Student: How can a nanobody grip a surface that mixes oily side chains with polar and charged ones, which give up water reluctantly? The target is the bacterial sulfurtransferase TusB.

Target sequence: MSDANFETLHIINKTFSNGALYADCCKAVLPGDAILLIESAVYSACTLQATELVELQVPLYALEVDIQARGISERIHSQVQAINDDTFVSLTCQYKKSISWF

Starting nanobody: QVQLQESGGGSVQAGGSLRLSCVASGSIFRIEMMDWYRQAPGKQRELVAGIISNGNTEYGDFVKGRFTISRDNAKNTVYLQMDSLKPEDTAVYYCAALAILSSDDISLYWGHGTQVTVSS

Predicted complex (target, then binder):
Amino acid sequence: MSDANFETLHIINKTFSNGALYADCCKAVLPGDAILLIESAVYSACTLQATELVELQVPLYALEVDIQARGISERIHSQVQAINDDTFVSLTCQYKKSISWF
Amino acid sequence: QVQLQESGGGSVQAGGSLRLSCVASGSIFRIEMMDWYRQAPGKQRELVAGIISNGNTEYGDFVKGRFTISRDNAKNTVYLQMDSLKPEDTAVYYCAALAILSSDDISLYWGHGTQVTVSS
Repeated sequence: MSDANFETLHIINKTFSNGALYADCCKAVLPGDAILLIESAVYSACTLQATELVELQVPLYALEVDIQARGISERIHSQVQAINDDTFVSLTCQYKKSISWF
Repeated sequence: QVQLQESGGGSVQAGGSLRLSCVASGSIFRIEMMDWYRQAPGKQRELVAGIISNGNTEYGDFVKGRFTISRDNAKNTVYLQMDSLKPEDTAVYYCAALAILSSDDISLYWGHGTQVTVSS
């Protein structure tokens, strides 16, 4: 049913070196959730680094301005969607709540 | 601060081989990823190969099995073995490393580049 869609938007601003934070986020992710990577967390969207997030089978987003500032556009995993600021705002309105993993 | 030094570039004839090296130095806690990029005059920079801390590798489509990336963790060094070189491989080759200096200090660092020239 549509009630399992657009539940929680999980926003992460720390890179994968913060293992406990990523482990806690992965445990909290449920069907209908999504993950958004911002700031230094966009390094976790790189092809070889993103594998564990891809396995959660939820939508994965990364903020385009942060990707471009870090020069990693050619490294982003195909399952991660780079989004602009307008889409970021739209996602925060579309999901019932957001959790910040800061 | 992290410093990357490429070496091993030079001129070879088509069909030849070169081995590039890149050494990372500085106050580094860990290197998560080391890449080779290349850029020819008037062209966009493109990924040649990358290797992450667990040993998994990725190659650009144009490599087609001709190049091999490897690393020596004890020396913070990455290598690019380039075989069956073609004139279109002529470019400046850049090393890049995603380095962690502390839990909140992670960045992508770039070397100065080394020229590879392949003549027909």

Tutor: It must cover the oily groups while finding partners for the polar ones. Every structure and outcome here is computed, with nothing measured in a lab. Numbering runs sequentially along each chain, and each step mutates the baseline, the best nanobody so far.

Student: What do R30→K and D35→G in CDR1 do, with N56→S and E58→R in CDR2?

Tutor: The starting design has no reliable placement, so its contacts are unknown. This variant comes out behind in the prediction and is also unplaced, leaving no structural explanation.

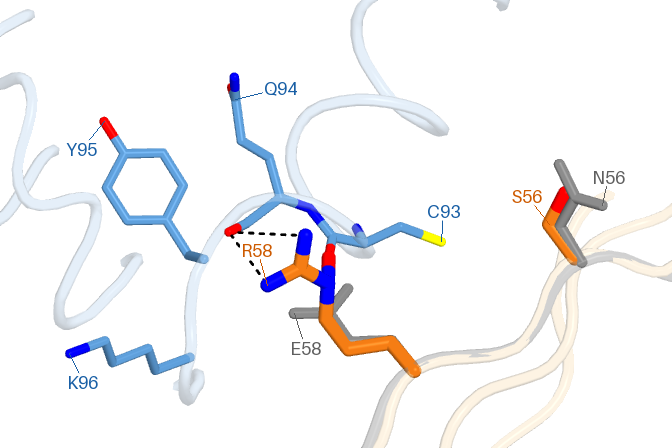
E58→R and N56→S near target C93, Q94, Y95 and K96, with the old binder overlaid on the new pose (old side chains gray, new orange, target blue). Each close-up shows one of several predicted models, with close polar atoms joined by dashes; the description keeps to bonds found in a majority of the models.

Student: And L98→N with S103→V, in CDR3?

Tutor: That is a poorer predicted binder, again without trustworthy contacts.

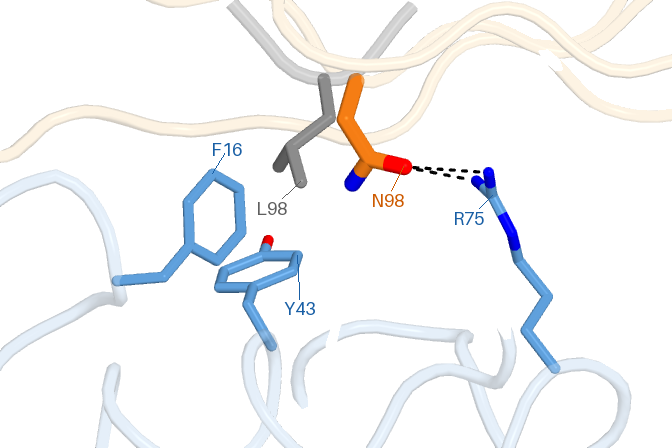
L98→N near target F16, Y43 and R75.

Student: What about I52→V, S103→W, I106→T and L108→V?

Tutor: They also fall behind in the prediction, and the pose stays uncertain.

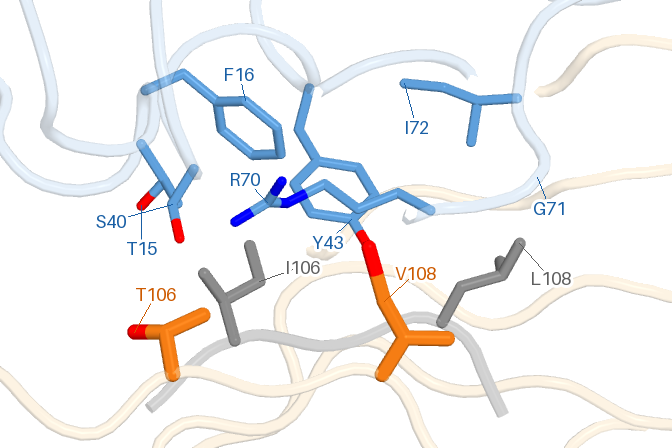
I106→T and L108→V near target T15, F16, Y43 and I72.

Student: How about E32→N, N56→R and L108→D?

Tutor: This is a better predicted binder and becomes the baseline. A pose emerges: N32 rests on target F16 and hydrogen-bonds to Q49, while R56 and D108 form salt bridges with target E55 and R75 respectively. Complementary charges plausibly help, though no mutation is isolated.

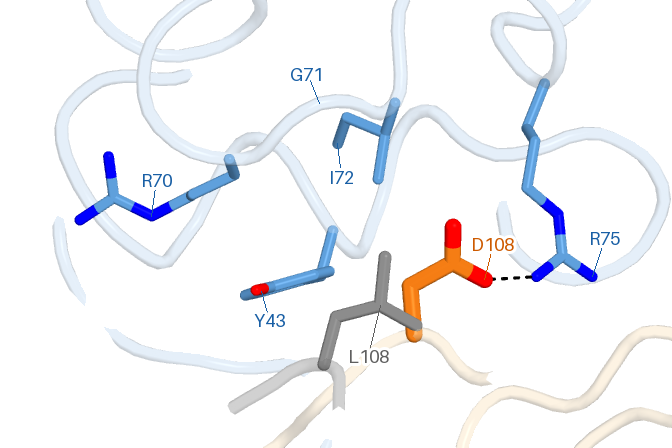
L108→D near target Y43, I72 and R75.

Student: D35 also pairs with target R75. What does D35→S do?

Tutor: It comes out far ahead in the prediction and is kept. Serine hydrogen-bonds to R75, E58 gains hydrogen bonds to target T47 and L48, and D104 gains one to target T15. The smaller residue may let this particular interface settle better.

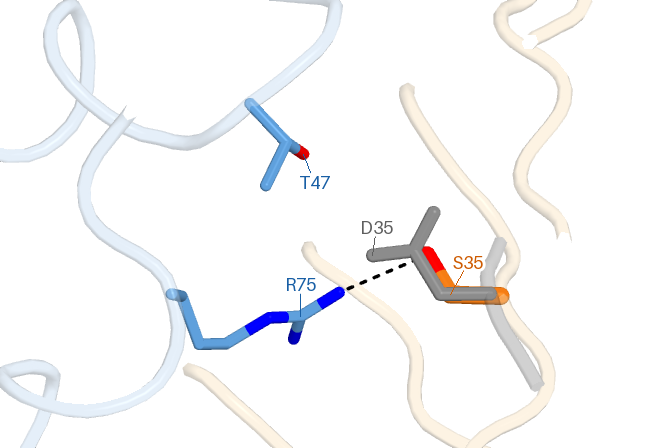
D35→S near target T47 and R75.

Student: M33 lies against target C46 and L48, S35 bonds to target R75, and S103's backbone bonds to target S17. What of M33→S, S35→D and S103→D?

Tutor: The prediction is about level, so the baseline stays. S33 bonds to target Q49, D35 regains its salt bridge and D103's backbone adds target T15, perhaps offset by losing those new E58 and D104 bonds.

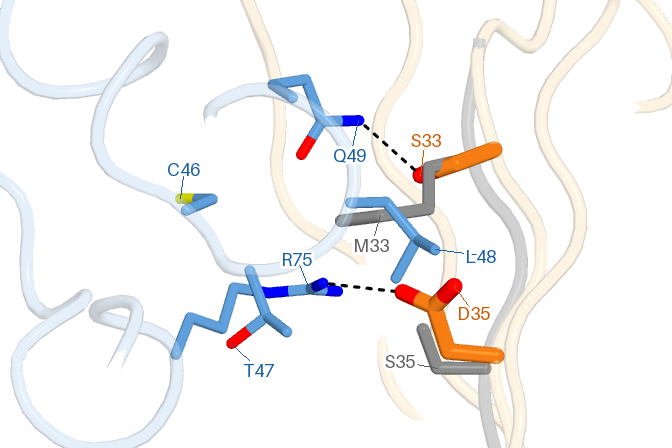
M33→S and S35→D near target L48, Q49 and R75.

Student: And S103→D alone?

Tutor: It is a poorer predicted binder. Its backbone reaches target T15, but D104 loses its own bond there. Adjacent negative charges may unsettle the loop.

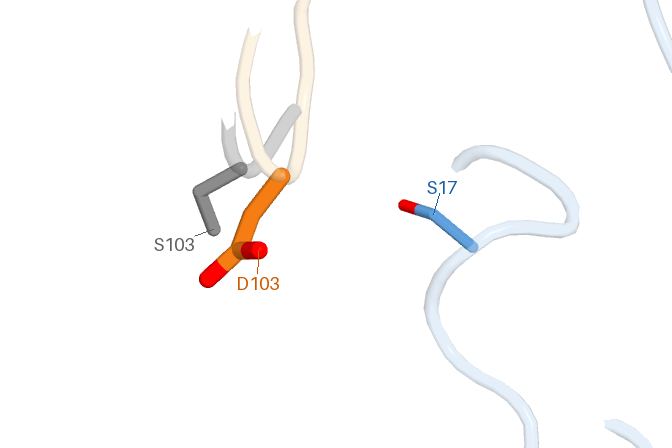
S103→D beside target S17.

Student: R30 has no lasting contact. What if R30→S accompanies M33→S, beside target C46 and L48?

Tutor: The pair comes out behind in the prediction. S33 bonds to target Q49, but S35 releases target R75 and E58 changes partners, which may outweigh the gain.

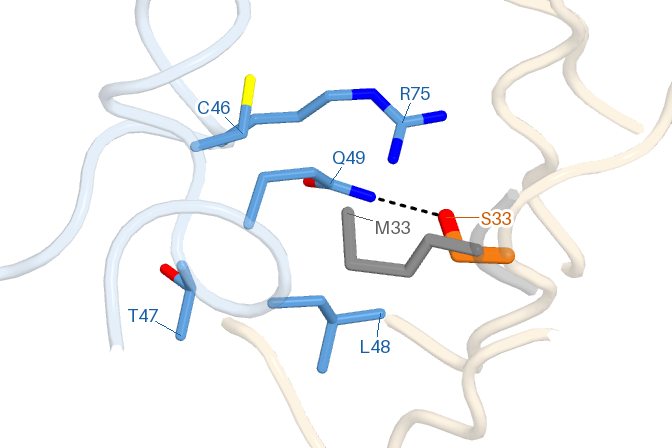
M33→S near target C46, L48 and Q49.

Student: D104 bonds to target T15 and N18, and D108 meets target I72 and R75. What about D104→N with D108→V?

Tutor: That is a far poorer predicted binder, with no dependable pose. Removing the salt bridge to R75 is a plausible cause, but this step cannot separate the mutations.

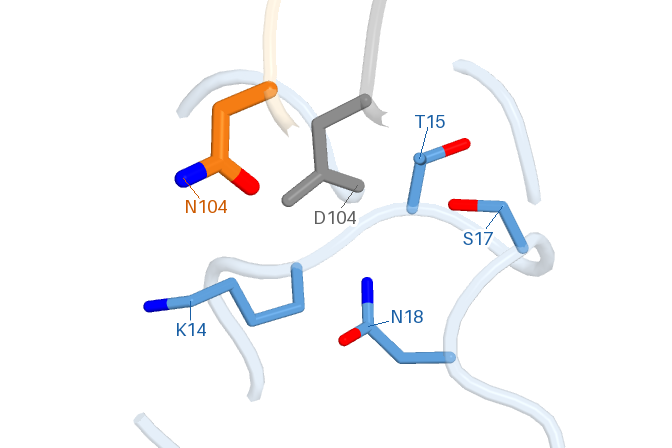
D104→N near target K14, T15, S17 and N18.

Student: N32 contacts target F16 and Q49, while G50 and A96 graze target L48 and R75 respectively. What follows N32→D, G50→F and A96→G?

Tutor: The design falls far behind in the prediction and cannot be placed reliably. Phenylalanine may not fit where glycine sits, though the other changes could contribute.

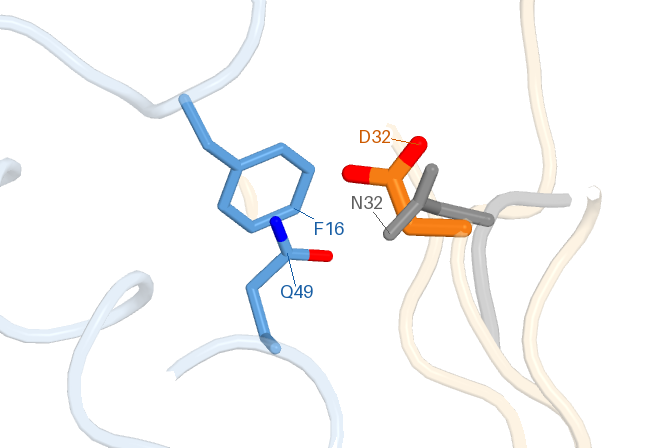
N32→D, overlaid on the earlier pose, near target F16 and Q49.

Student: I52 presses on target L48, and S107 brushes target Y43. Suppose I52→G and S107→G join M33→S and S35→D?

Tutor: This comes out ahead in the prediction, and all four enter the baseline. S33 contacts target L48 and Q49, D35 pairs with target R75, and R56 gains a hydrogen bond to target T51. The glycines may give the loops room to adjust, but their share is unresolved.

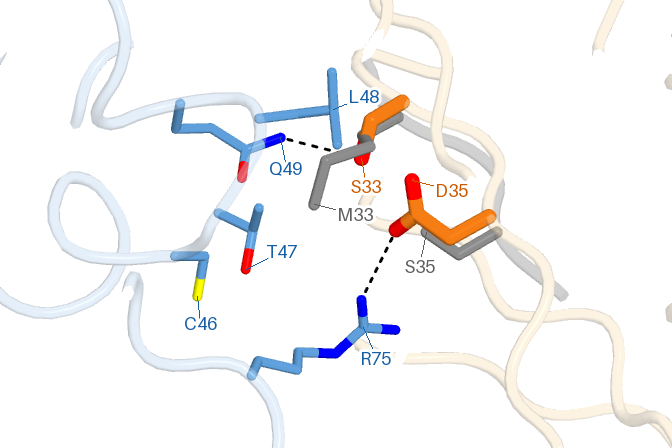
M33→S and S35→D near target C46, L48, Q49 and R75.

Student: N32 and S33 now both bond to target Q49, and S103's backbone to target T15, S17 and N18. What about N32→Y, S33→G and S103→R?

Tutor: They make a far poorer predicted binder. Y32 still covers target F16, but both Q49 bonds and the N18 bond vanish, suggesting that packing cannot replace these polar contacts.

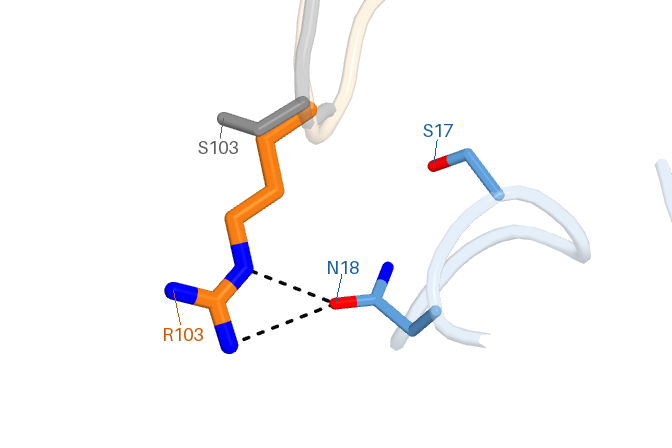
S103→R near target S17 and N18.

Student: S33, G50 and I51 border target L48, and L98 sits against target C46 and R75. How do S33→G, G50→R, I51→S and L98→R fare?

Tutor: They land far behind in the prediction, without a credible pose. Two bulky cations beside an oily patch and target R75 probably bring crowding and repulsion.

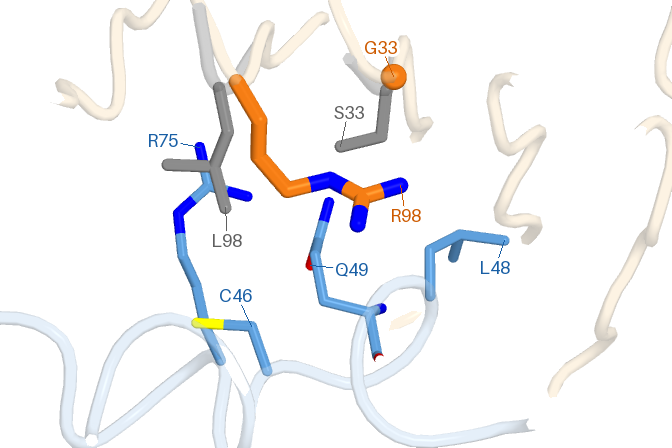
L98→R and S33→G, overlaid on the earlier pose, near target C46, L48, Q49 and R75.

Student: And R30→S by itself, away from the interface?

Tutor: Predicted binding is essentially unchanged, and the baseline stays. Serine finds no regular partner either.

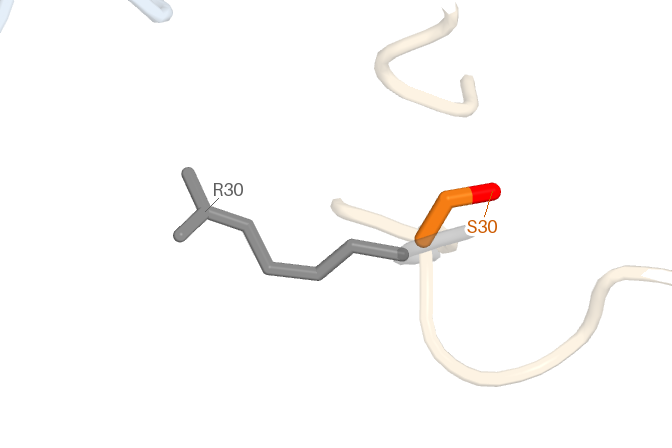
R30→S, with no target residue close enough to draw.

Student: I106 nestles against target T15, F16 and Y43. What does I106→V do?

Tutor: It is a far poorer predicted binder. Valine touches the same three residues, so its contacts hardly explain the size of the drop. One methylene fewer may loosen the fit, and contacts shift elsewhere, with S103 losing its bond to target T15.

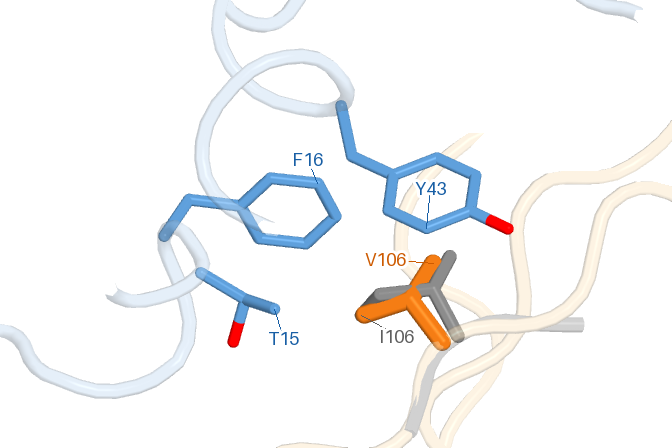
I106→V near target T15, F16 and Y43.

Student: What about G50→D and A96→L, at the light contacts with target L48 and R75?

Tutor: They come out far behind in the prediction, and the pose becomes uncertain. Every replacement of G50 shares this result, hinting at tight space, although none occurs alone.

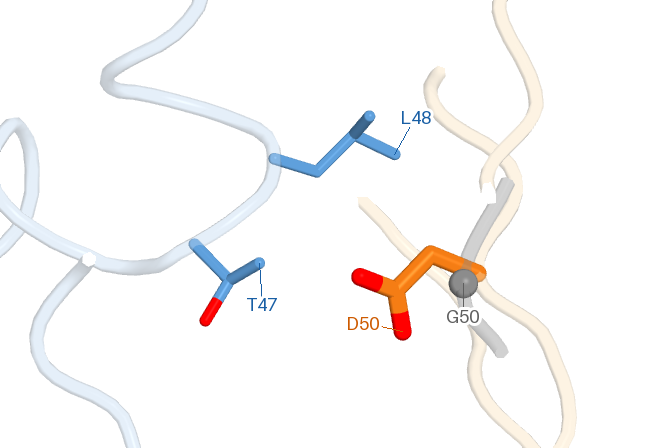
G50→D near target T47 and L48.

Student: N32 meets target F16 and Q49, G52 skims target L48, and R56 and D108 pair with target E55 and R75. What of N32→S, G52→I, R56→N and D108→L?

Tutor: This is a far poorer predicted binder. S32 preserves its contacts and I52 adds packing, so the two lost salt bridges are the likelier cause.

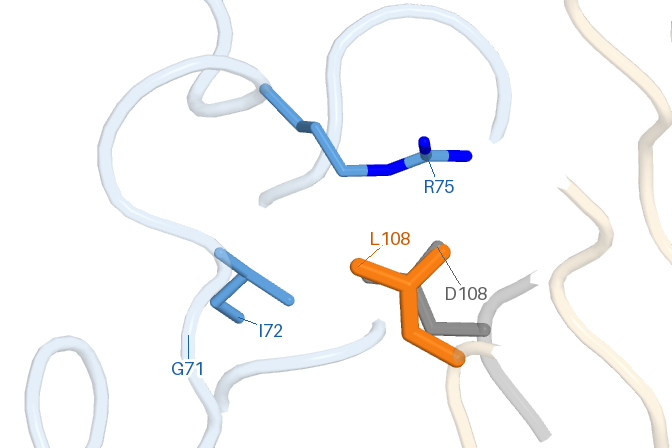
D108→L near target G71, I72 and R75.

Student: D104 now only grazes target K14, T15, N18 and S40. How does D104→N with R30→S fare?

Tutor: It is a better predicted binder and becomes the baseline. N104 lies against target K14 and bonds to T15's backbone, while its own backbone bonds to target S40. Since R30→S alone changes little, asparagine probably deserves the credit. Its amide can donate a hydrogen bond, which a carboxylate cannot.

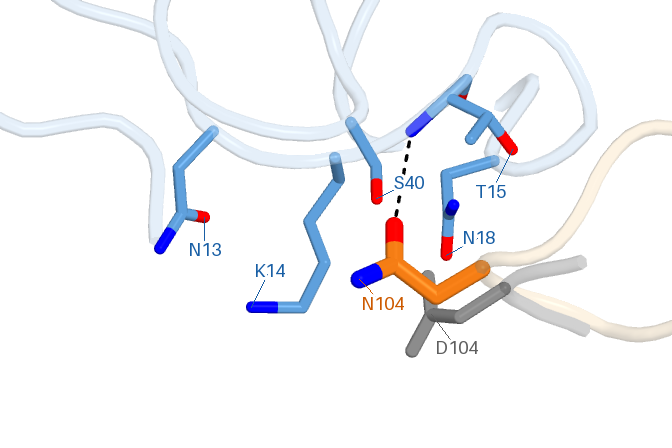
D104→N near target K14, T15, N18 and S40.

Student: G52 and N54 lightly contact target L48 and E52 respectively, and S103 bonds to target T15, S17 and N18. What about G52→R, N54→I and S103→I?

Tutor: They come out behind in the prediction. R52 adds a salt bridge with target E52 and bonds to target L48 and T51, but R56 loses its T51 bond and I103 lacks the N18 bond. The new contacts may come at the expense of more useful ones.

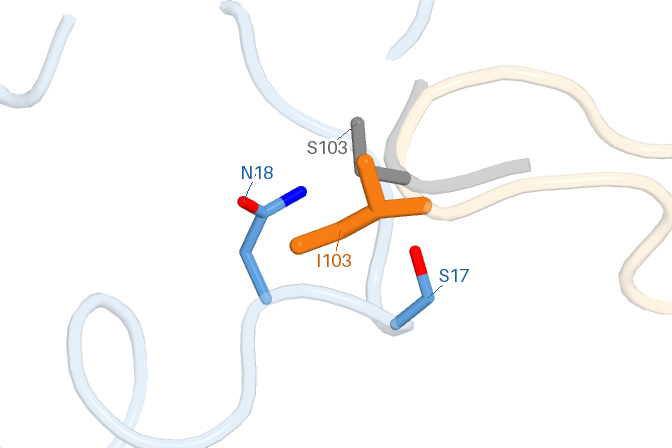
S103→I near target S17 and N18.

Student: Which design is best overall?

Tutor: The one carrying R30→S, E32→N, M33→S, I52→G, N56→R, D104→N, S107→G and L108→D. It is a far better predicted binder than the start, with a confidently modelled interface.

Its sequence: QVQLQESGGGSVQAGGSLRLSCVASGSIFSINSMDWYRQAPGKQRELVAGIGSNGRTEYGDFVKGRFTISRDNAKNTVYLQMDSLKPEDTAVYYCAALAILSSNDIGDYWGHGTQVTVSS

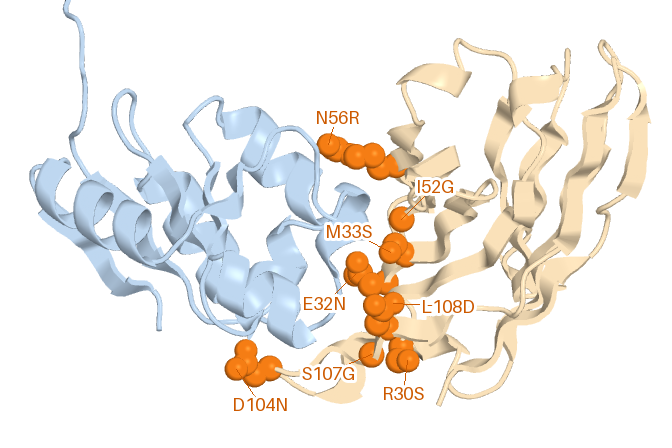
The final complex, target pale blue and binder pale orange, with side chains that differ from the start as orange spheres.

Student: So what does this target want?

Tutor: The predictions favor surrounding target R75 with the binder's acidic D35 and D108, backed by Y37, L98 and W110, although serine can also serve at 35. They favor a positive R56 opposite target E55, and small polar residues at 32 and 33 for target Q49. In CDR3, they prefer S103 and N104 hydrogen-bonding along the loop around target T15, and isoleucine at 106 against target F16 and Y43.

They disfavor shortening I106 to valine and, on the less direct evidence of combined mutations, enlarging G50, putting a positive charge at 98, or giving up the Q49 bonds or the salt bridges from 56 and 108.